Q: What chemical problem does this site pose?

A: The target, a bacterial DnaJ domain-containing protein, presents a largely helical surface where acidic side chains and arginines surround a small nonpolar patch. A binder has to cover that patch while finding partners for the charged groups it buries.

Q: The binder is a nanobody, and both chains are numbered sequentially.

Target: MEFEDLREALDVFSLTGKASLQEIKARHRALVKRHHPDAGGSENDRIREINAAYQILLAYCRDYRFSFSREEFLEQRPEERLRQQFAQDPIWGG

Starting binder: DVQLVESGGGLVQPGGSLRLSCAASESIFSSGTMAWYRQGPGEQRELVAVILRAGGTDYADSVKGRFTISRDNAKNMVYLLMSNLRPEDTAVYYCNRLYGGPWGQGTQVTVSS

Folding the sequences together gives this model.
Amino acid sequence: MEFEDLREALDVFSLTGKASLQEIKARHRALVKRHHPDAGGSENDRIREINAAYQILLAYCRDYRFSFSREEFLEQRPEERLRQQFAQDPIWGG
Amino acid sequence: DVQLVESGGGLVQPGGSLRLSCAASESIFSSGTMAWYRQGPGEQRELVAVILRAGGTDYADSVKGRFTISRDNAKNMVYLLMSNLRPEDTAVYYCNRLYGGPWGQGTQVTVSS
């Protein structure tokens, strides 16, 4: 799979940055609700596209290799990174 | 210029299986999402299945669990494996890119005892 293949699914979801799995799931629900079919063929086609893109994004997340390093932990927790930084800074850490 | 060629249709008994094929031009296939549609007698064309370039799929509720869409990106081919066919699946089947046109000739599937 080339990145441009993944890009297709990302574009359907309008994802341009980092997102949690819960954010991806929430956006899926919102997109499906917004495009809920009445009788229009184009809205039904859009829902099928959204669901197919979702399958790709879920598979990407399922196979994601998590890092359990200190660096990645602090990257996911900016408030904890700042707390540790202040604790080590002679002026702020006391 | 012929850009879409559907094949593999035919007469089949209820409960039977068929495999449809679609040869698409590079320009259609490379645009991304491919789909199968069908049009039954006196009905409007309806979406049956979609497949994204990366292989994600979805299906109309009426065929989910019975039909499988697949693609061969190296050969610019899209397939529809139809299982447990019912008389209501009788239609001309068309492939295209999602939201695409113009249409090919389609391939007739008739499910009858």

Where do the answers come from?

A: Structures and binding changes alike are computed, not measured. Each mutant is built on, and compared with, the best design so far, called the baseline.

Q: The first mutant is T57→Y/G101→T. In CDR2, T57 makes a backbone hydrogen bond to the target's Q55; G101 in CDR3 has no lasting contact. Does predicted binding go up, down or stay flat?

A: Up, and both replacements enter the baseline. Y57 keeps the bond and also rests against Q55, while T101 stays clear of the target. The binder's Y37 and L98 lose contact with the target's D45. The added packing may help, but neither replacement is tested alone.

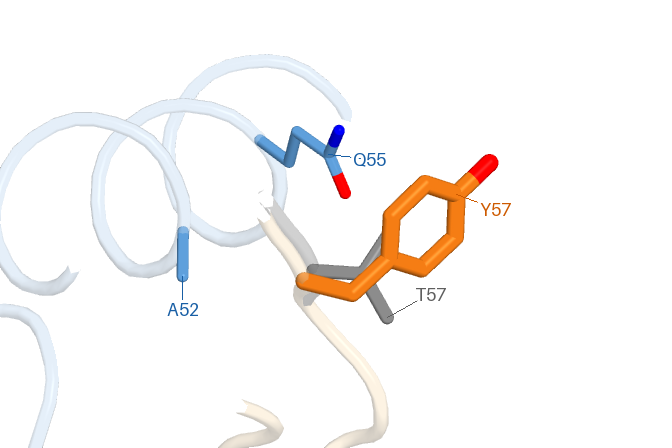
T57→Y near the target's A52 and Q55, with the old side chain gray, the new one orange and target residues blue. In every panel, a dashed line is a polar contact in that particular model; the text goes by what most predictions agree on, which may be fewer bonds.

Q: Take L52→M/R53→D, in CDR2. L52 touches the target's E8, A52, A53 and I56; R53 forms a salt bridge with D5 and a backbone bond to E8. Does this raise predicted binding?

A: It doesn't; it lowers it sharply, leaving no reliable pose. Aspartate would put negative charge beside two target acids, a plausible cause, though methionine may contribute.

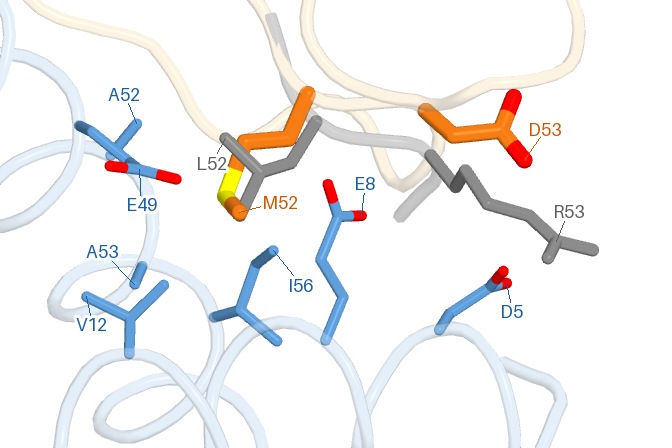
L52→M/R53→D with the target's D5, E8, A52, A53 and I56.

Q: In D58→N/Y99→N, CDR2's D58 salt-bridges the target's R48 and hydrogen-bonds to N51. CDR3's Y99 lies against D45 and bonds to E49 and the R46 backbone. Is this expected to bind better or worse?

A: Far worse, and the complex cannot be placed with confidence. A charge and an aromatic ring disappear together, so either loss could be responsible.

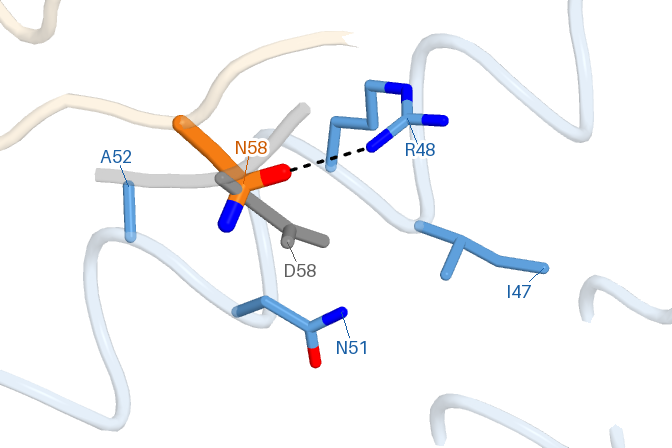
D58→N beside the target's R48 and N51.

Q: Would D58→N alone, at that same contact with R48 and N51, make modelled binding worse or better?

A: Much worse, again without a trustworthy pose. Asparagine has nearly the shape of aspartate and can still hydrogen-bond, so the negative charge facing R48 is probably what matters.

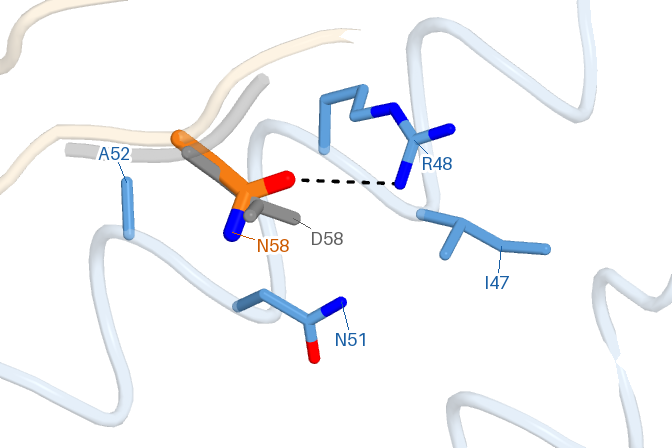
D58→N with the target's I47, R48, N51 and A52.

Q: The binder's G56, in CDR2, only grazes the target's A52, Q55 and I56. Up, down or flat for G56→S?

A: Predicted binding goes steeply down, and no dependable pose emerges. A hydroxyl may be poorly accommodated against the nonpolar A52 and I56.

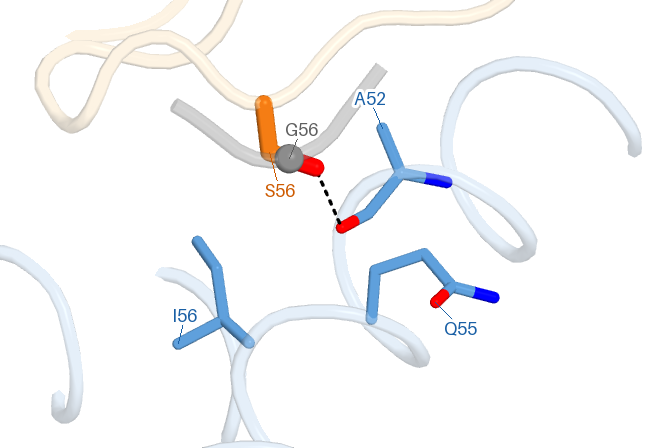
G56→S near the target's A52, Q55 and I56.

Q: Consider D58→T/Y59→D. D58 engages R48 and N51, and its neighbor Y59 bonds to the target's R48 through its backbone. Does computed binding rise?

A: It doesn't; it falls heavily, and the pose is uncertain. Threonine cannot form the salt bridge, and an acid one position along apparently doesn't compensate, though the two effects aren't separated.

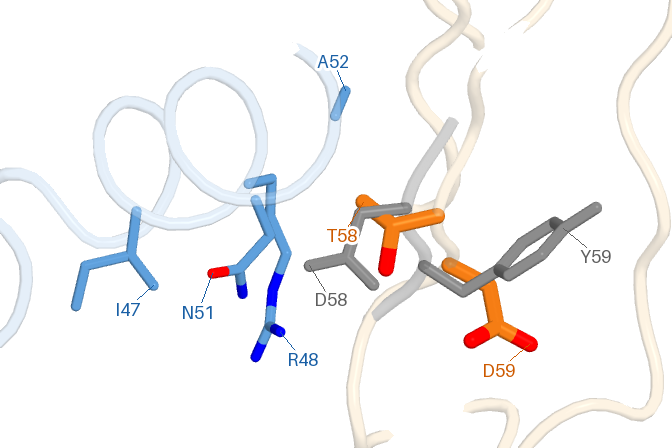
D58→T/Y59→D laid onto the baseline pose, by the target's R48 and N51.

Q: Y99→L replaces the tyrosine that meets the target's D45, R46 and E49. Is the prediction better or worse than the baseline?

A: Worse by a wide margin, with no credible pose. Leucine has no hydroxyl to offer E49, which may matter in this baseline.

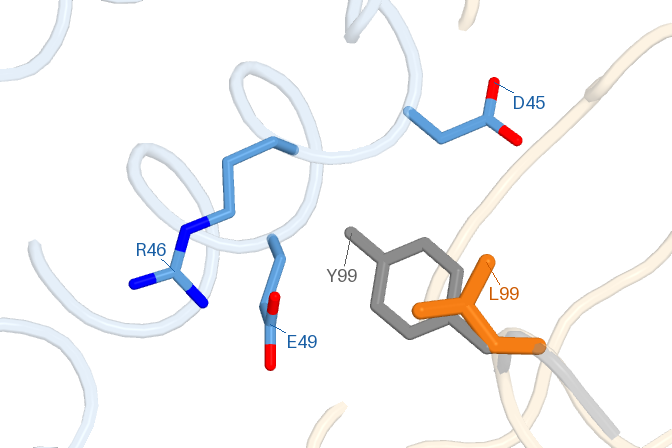
Y99→L laid onto the baseline pose, by the target's D45, R46 and E49.

Q: In CDR2, G55 has no stable contact, while Y57 leans on the target's Q55 and bonds to it through the backbone. Would G55→L/Y57→S hurt or help predicted binding?

A: It would help, and the pair is carried forward. L55 brushes the target's Q55 and I56, and S57 keeps the backbone bond without the ring's packing. The ring therefore seems dispensable here, but the gain can't be assigned to either replacement.

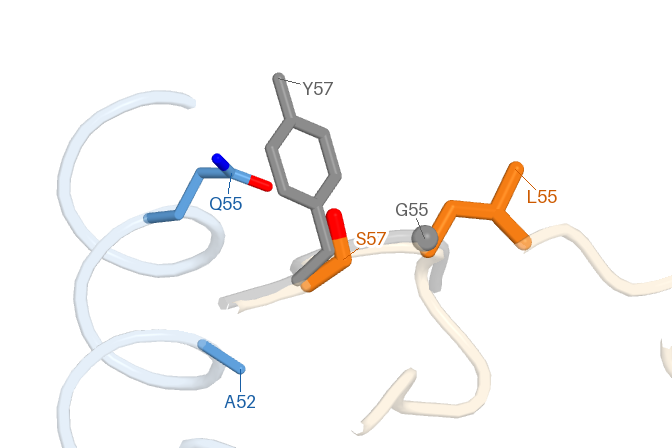
G55→L/Y57→S near the target's A52 and Q55.

Q: S57→T restores the original residue where serine's backbone bonds to Q55. Is the modelled effect up, down or flat?

A: Down, by a lot. That bond survives, but the binder's L52 loses its packing on the target's A9, and R53 its packing on D5. Threonine's branched side chain might shift a loop that now carries L55; the local contact doesn't explain the drop.

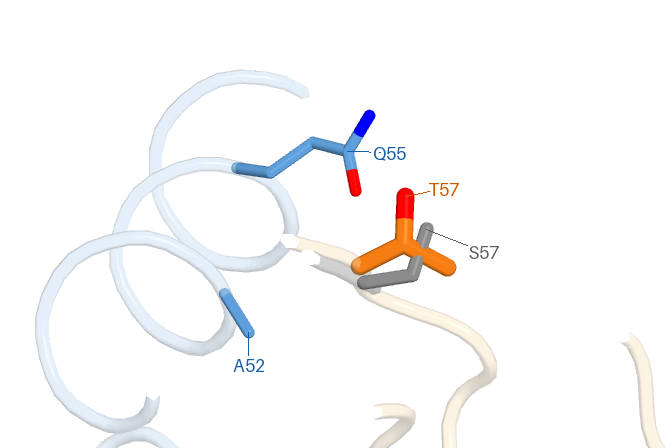
S57→T near the target's A52 and Q55.

Q: G56→A alters the glycine that skims the target's A52, Q55 and I56. Does it raise predicted binding?

A: It does, and A56 joins the baseline. It packs against the target's A52 and I56, suggesting that a methyl group fills a small nonpolar gap where serine's hydroxyl was unwelcome. Other contacts move too: CDR1's T33 switches from the target's E8 to E49, and the binder's A54 gains a backbone bond to E8.

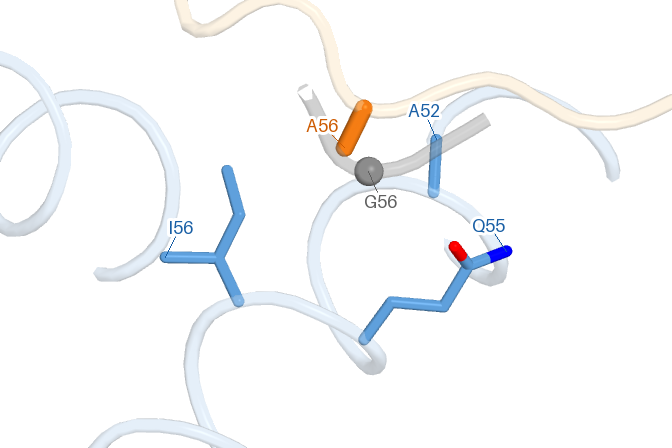
G56→A with the target's A52, Q55 and I56.

Q: Next is A54→S/L98→P. Besides that bond to E8, A54 touches the target's D5; L98 in CDR3 lies against R46 and E49. Better or worse in the prediction?

A: Far worse, with no settled pose. Proline restricts the backbone and could distort CDR3, but serine's share is unknown.

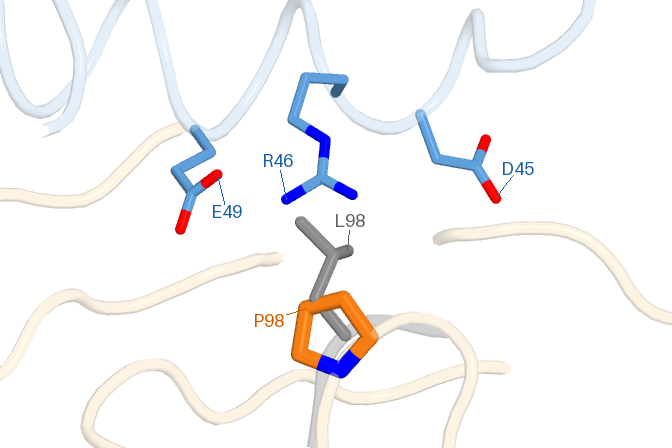
L98→P laid onto the baseline pose, by the target's D45, R46 and E49.

Q: The binder's A56 sits on the target's A52 and I56, and Y99 now packs against E43, D45 and R46, bonding to their backbones. Would A56→M/Y99→W weaken or strengthen modelled binding?

A: Weaken it greatly, and no convincing pose remains. Both side chains grow, so crowding at either site is plausible.

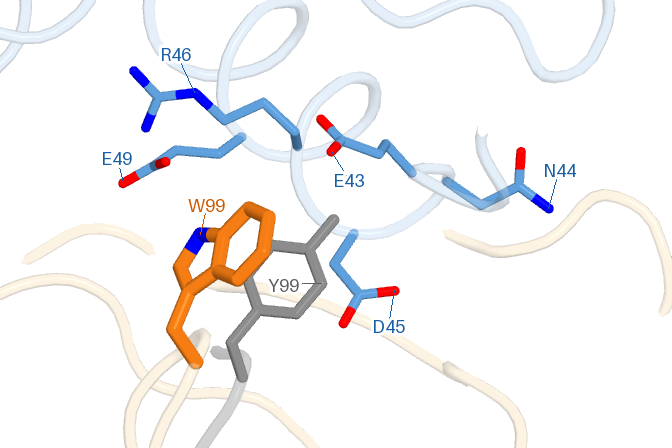
Y99→W among the target's E43, D45, R46 and E49.

Q: For L52→I/D58→E, the binder's L52 now touches the target's E8, E49, A52 and A53, while D58 still holds R48 and N51. Up, down or flat?

A: Far down in the prediction, with the pose unresolved. Both replacements keep their chemical character but change shape, which suggests tight geometry at one or both positions.

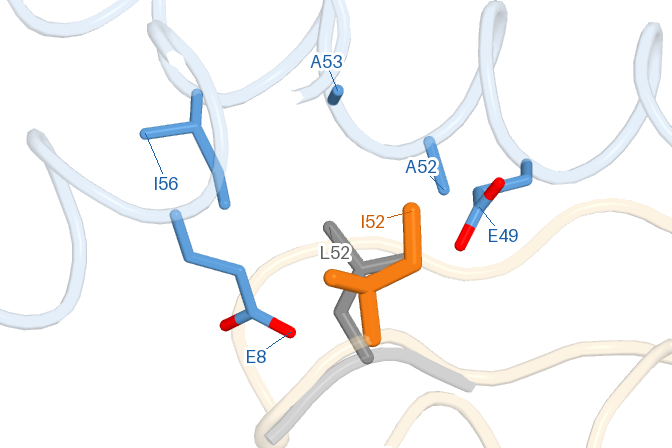
L52→I laid onto the baseline pose, by the target's E8, E49, A52 and A53.

Q: Y59→E changes a residue whose only contact is its backbone bond to R48. Does expected binding improve?

A: It doesn't; it drops. The bond persists, yet in CDR3, L98 loses the target's R46 and Y99 loses E43. Glutamate may disturb the nanobody's own packing, but its contacts give no direct explanation.

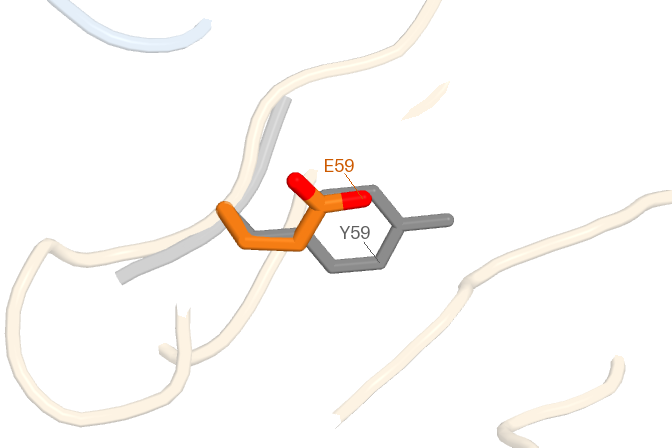
Y59→E, with no target residue close enough to be drawn.

Q: In R53→S/A54→S, both old residues bond to the target's E8 through their backbones, and A54 also touches D5. Is this predicted to bind better or worse?

A: Much worse, without a reliable pose. Serine could make the same backbone bonds, so the cause may be altered loop shape or lost positive charge near the acids. Neither replacement is isolated.

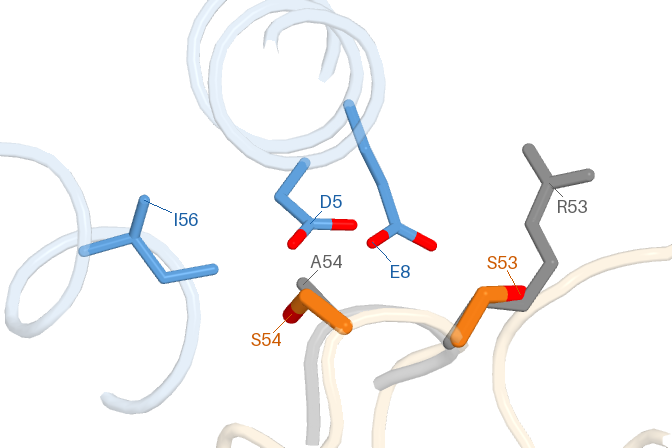
R53→S/A54→S near the target's D5, E8 and I56.

Q: What would L52→Y/D58→L do to computed binding, given that L52 covers the target's A52 and A53 and D58 pairs with R48?

A: Make it far worse, leaving the placement in doubt. Leucine cannot balance arginine's charge, and tyrosine may be too bulky for the alanine patch.

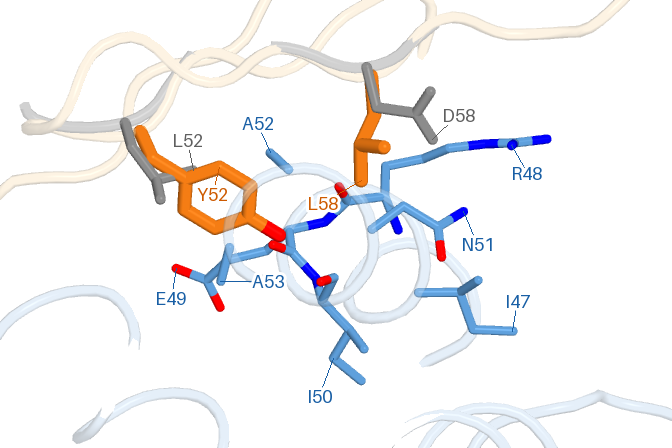
L52→Y/D58→L laid onto the baseline pose, by the target's R48, N51, A52 and A53.

Q: Now L52→I alone, where leucine meets the target's E8, E49, A52 and A53. Up, down or flat?

A: Sharply down in the prediction, with no dependable pose. Moving the branch toward the backbone is enough, so the fit probably depends on leucine's shape. This also means the earlier L52→I/D58→E result cannot be blamed on glutamate.

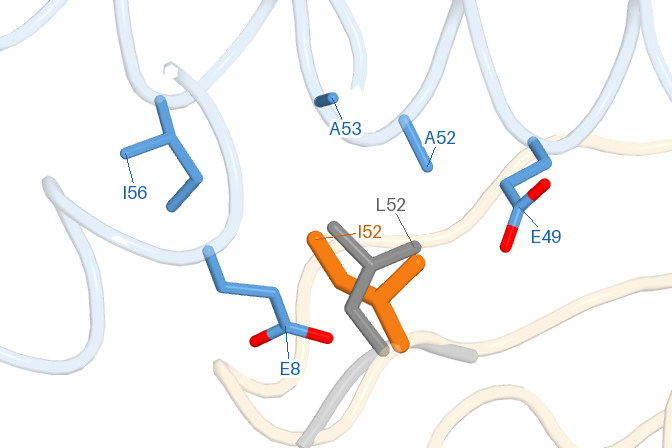
L52→I with the target's E8, E49, A52, A53 and I56.

Q: Y99→L returns on the current baseline, where tyrosine packs against the target's E43, D45 and R46 and bonds to their backbones. Does it raise predicted binding?

A: It doesn't; binding is about flat, and Y99 stays. Leucine packs against S42, D45 and R46 without the hydrogen bonds. Since the same replacement was very costly earlier, the intervening CDR2 changes may have reduced the reliance on tyrosine.

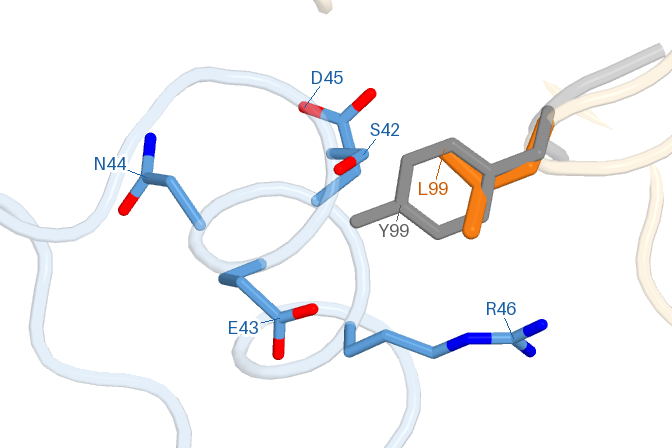
Y99→L near the target's S42, D45 and R46.

Q: Which design comes out best overall?

A: The one carrying G55→L/G56→A/T57→S/G101→T. It is predicted to bind far better than the start, with moderate confidence in the modelled interface.

Final binder: DVQLVESGGGLVQPGGSLRLSCAASESIFSSGTMAWYRQGPGEQRELVAVILRALASDYADSVKGRFTISRDNAKNMVYLLMSNLRPEDTAVYYCNRLYGTPWGQGTQVTVSS

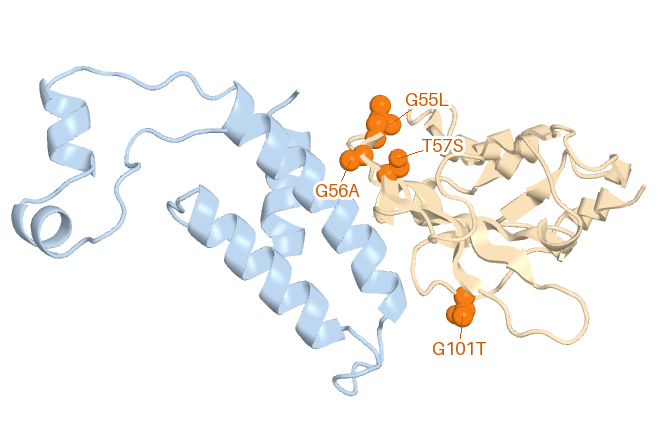
The final complex, with the target pale blue, the binder pale orange and side chains that differ from the start as orange spheres.

Q: What does this target want from a binder?

A: The predictions favor an interface led by CDR2. The target's R48 calls for negative charge, supplied by the binder's D58 and framework D61, with L47 and V50 packing alongside. The nonpolar patch of A52, A53 and I56 suits leucine at binder position 52 and alanine at 56. Binder residues 53, 54, 57 and 59 make backbone bonds, yet their side chains can still matter: R53, A54, Y59 and, alongside L55, S57 are the supported choices. The binder's T33, L98 and Y99 cover the target's stretch from E43 to E49, with leucine tolerated at 99 only in the later baseline.

The predictions disfavor neutralizing D58, isoleucine at 52, serine at 56, glutamate at 59 and threonine at 57 once L55 is present. Acid at 53, proline at 98 and bulk at 56 are also suspect, though each appears only with a second replacement.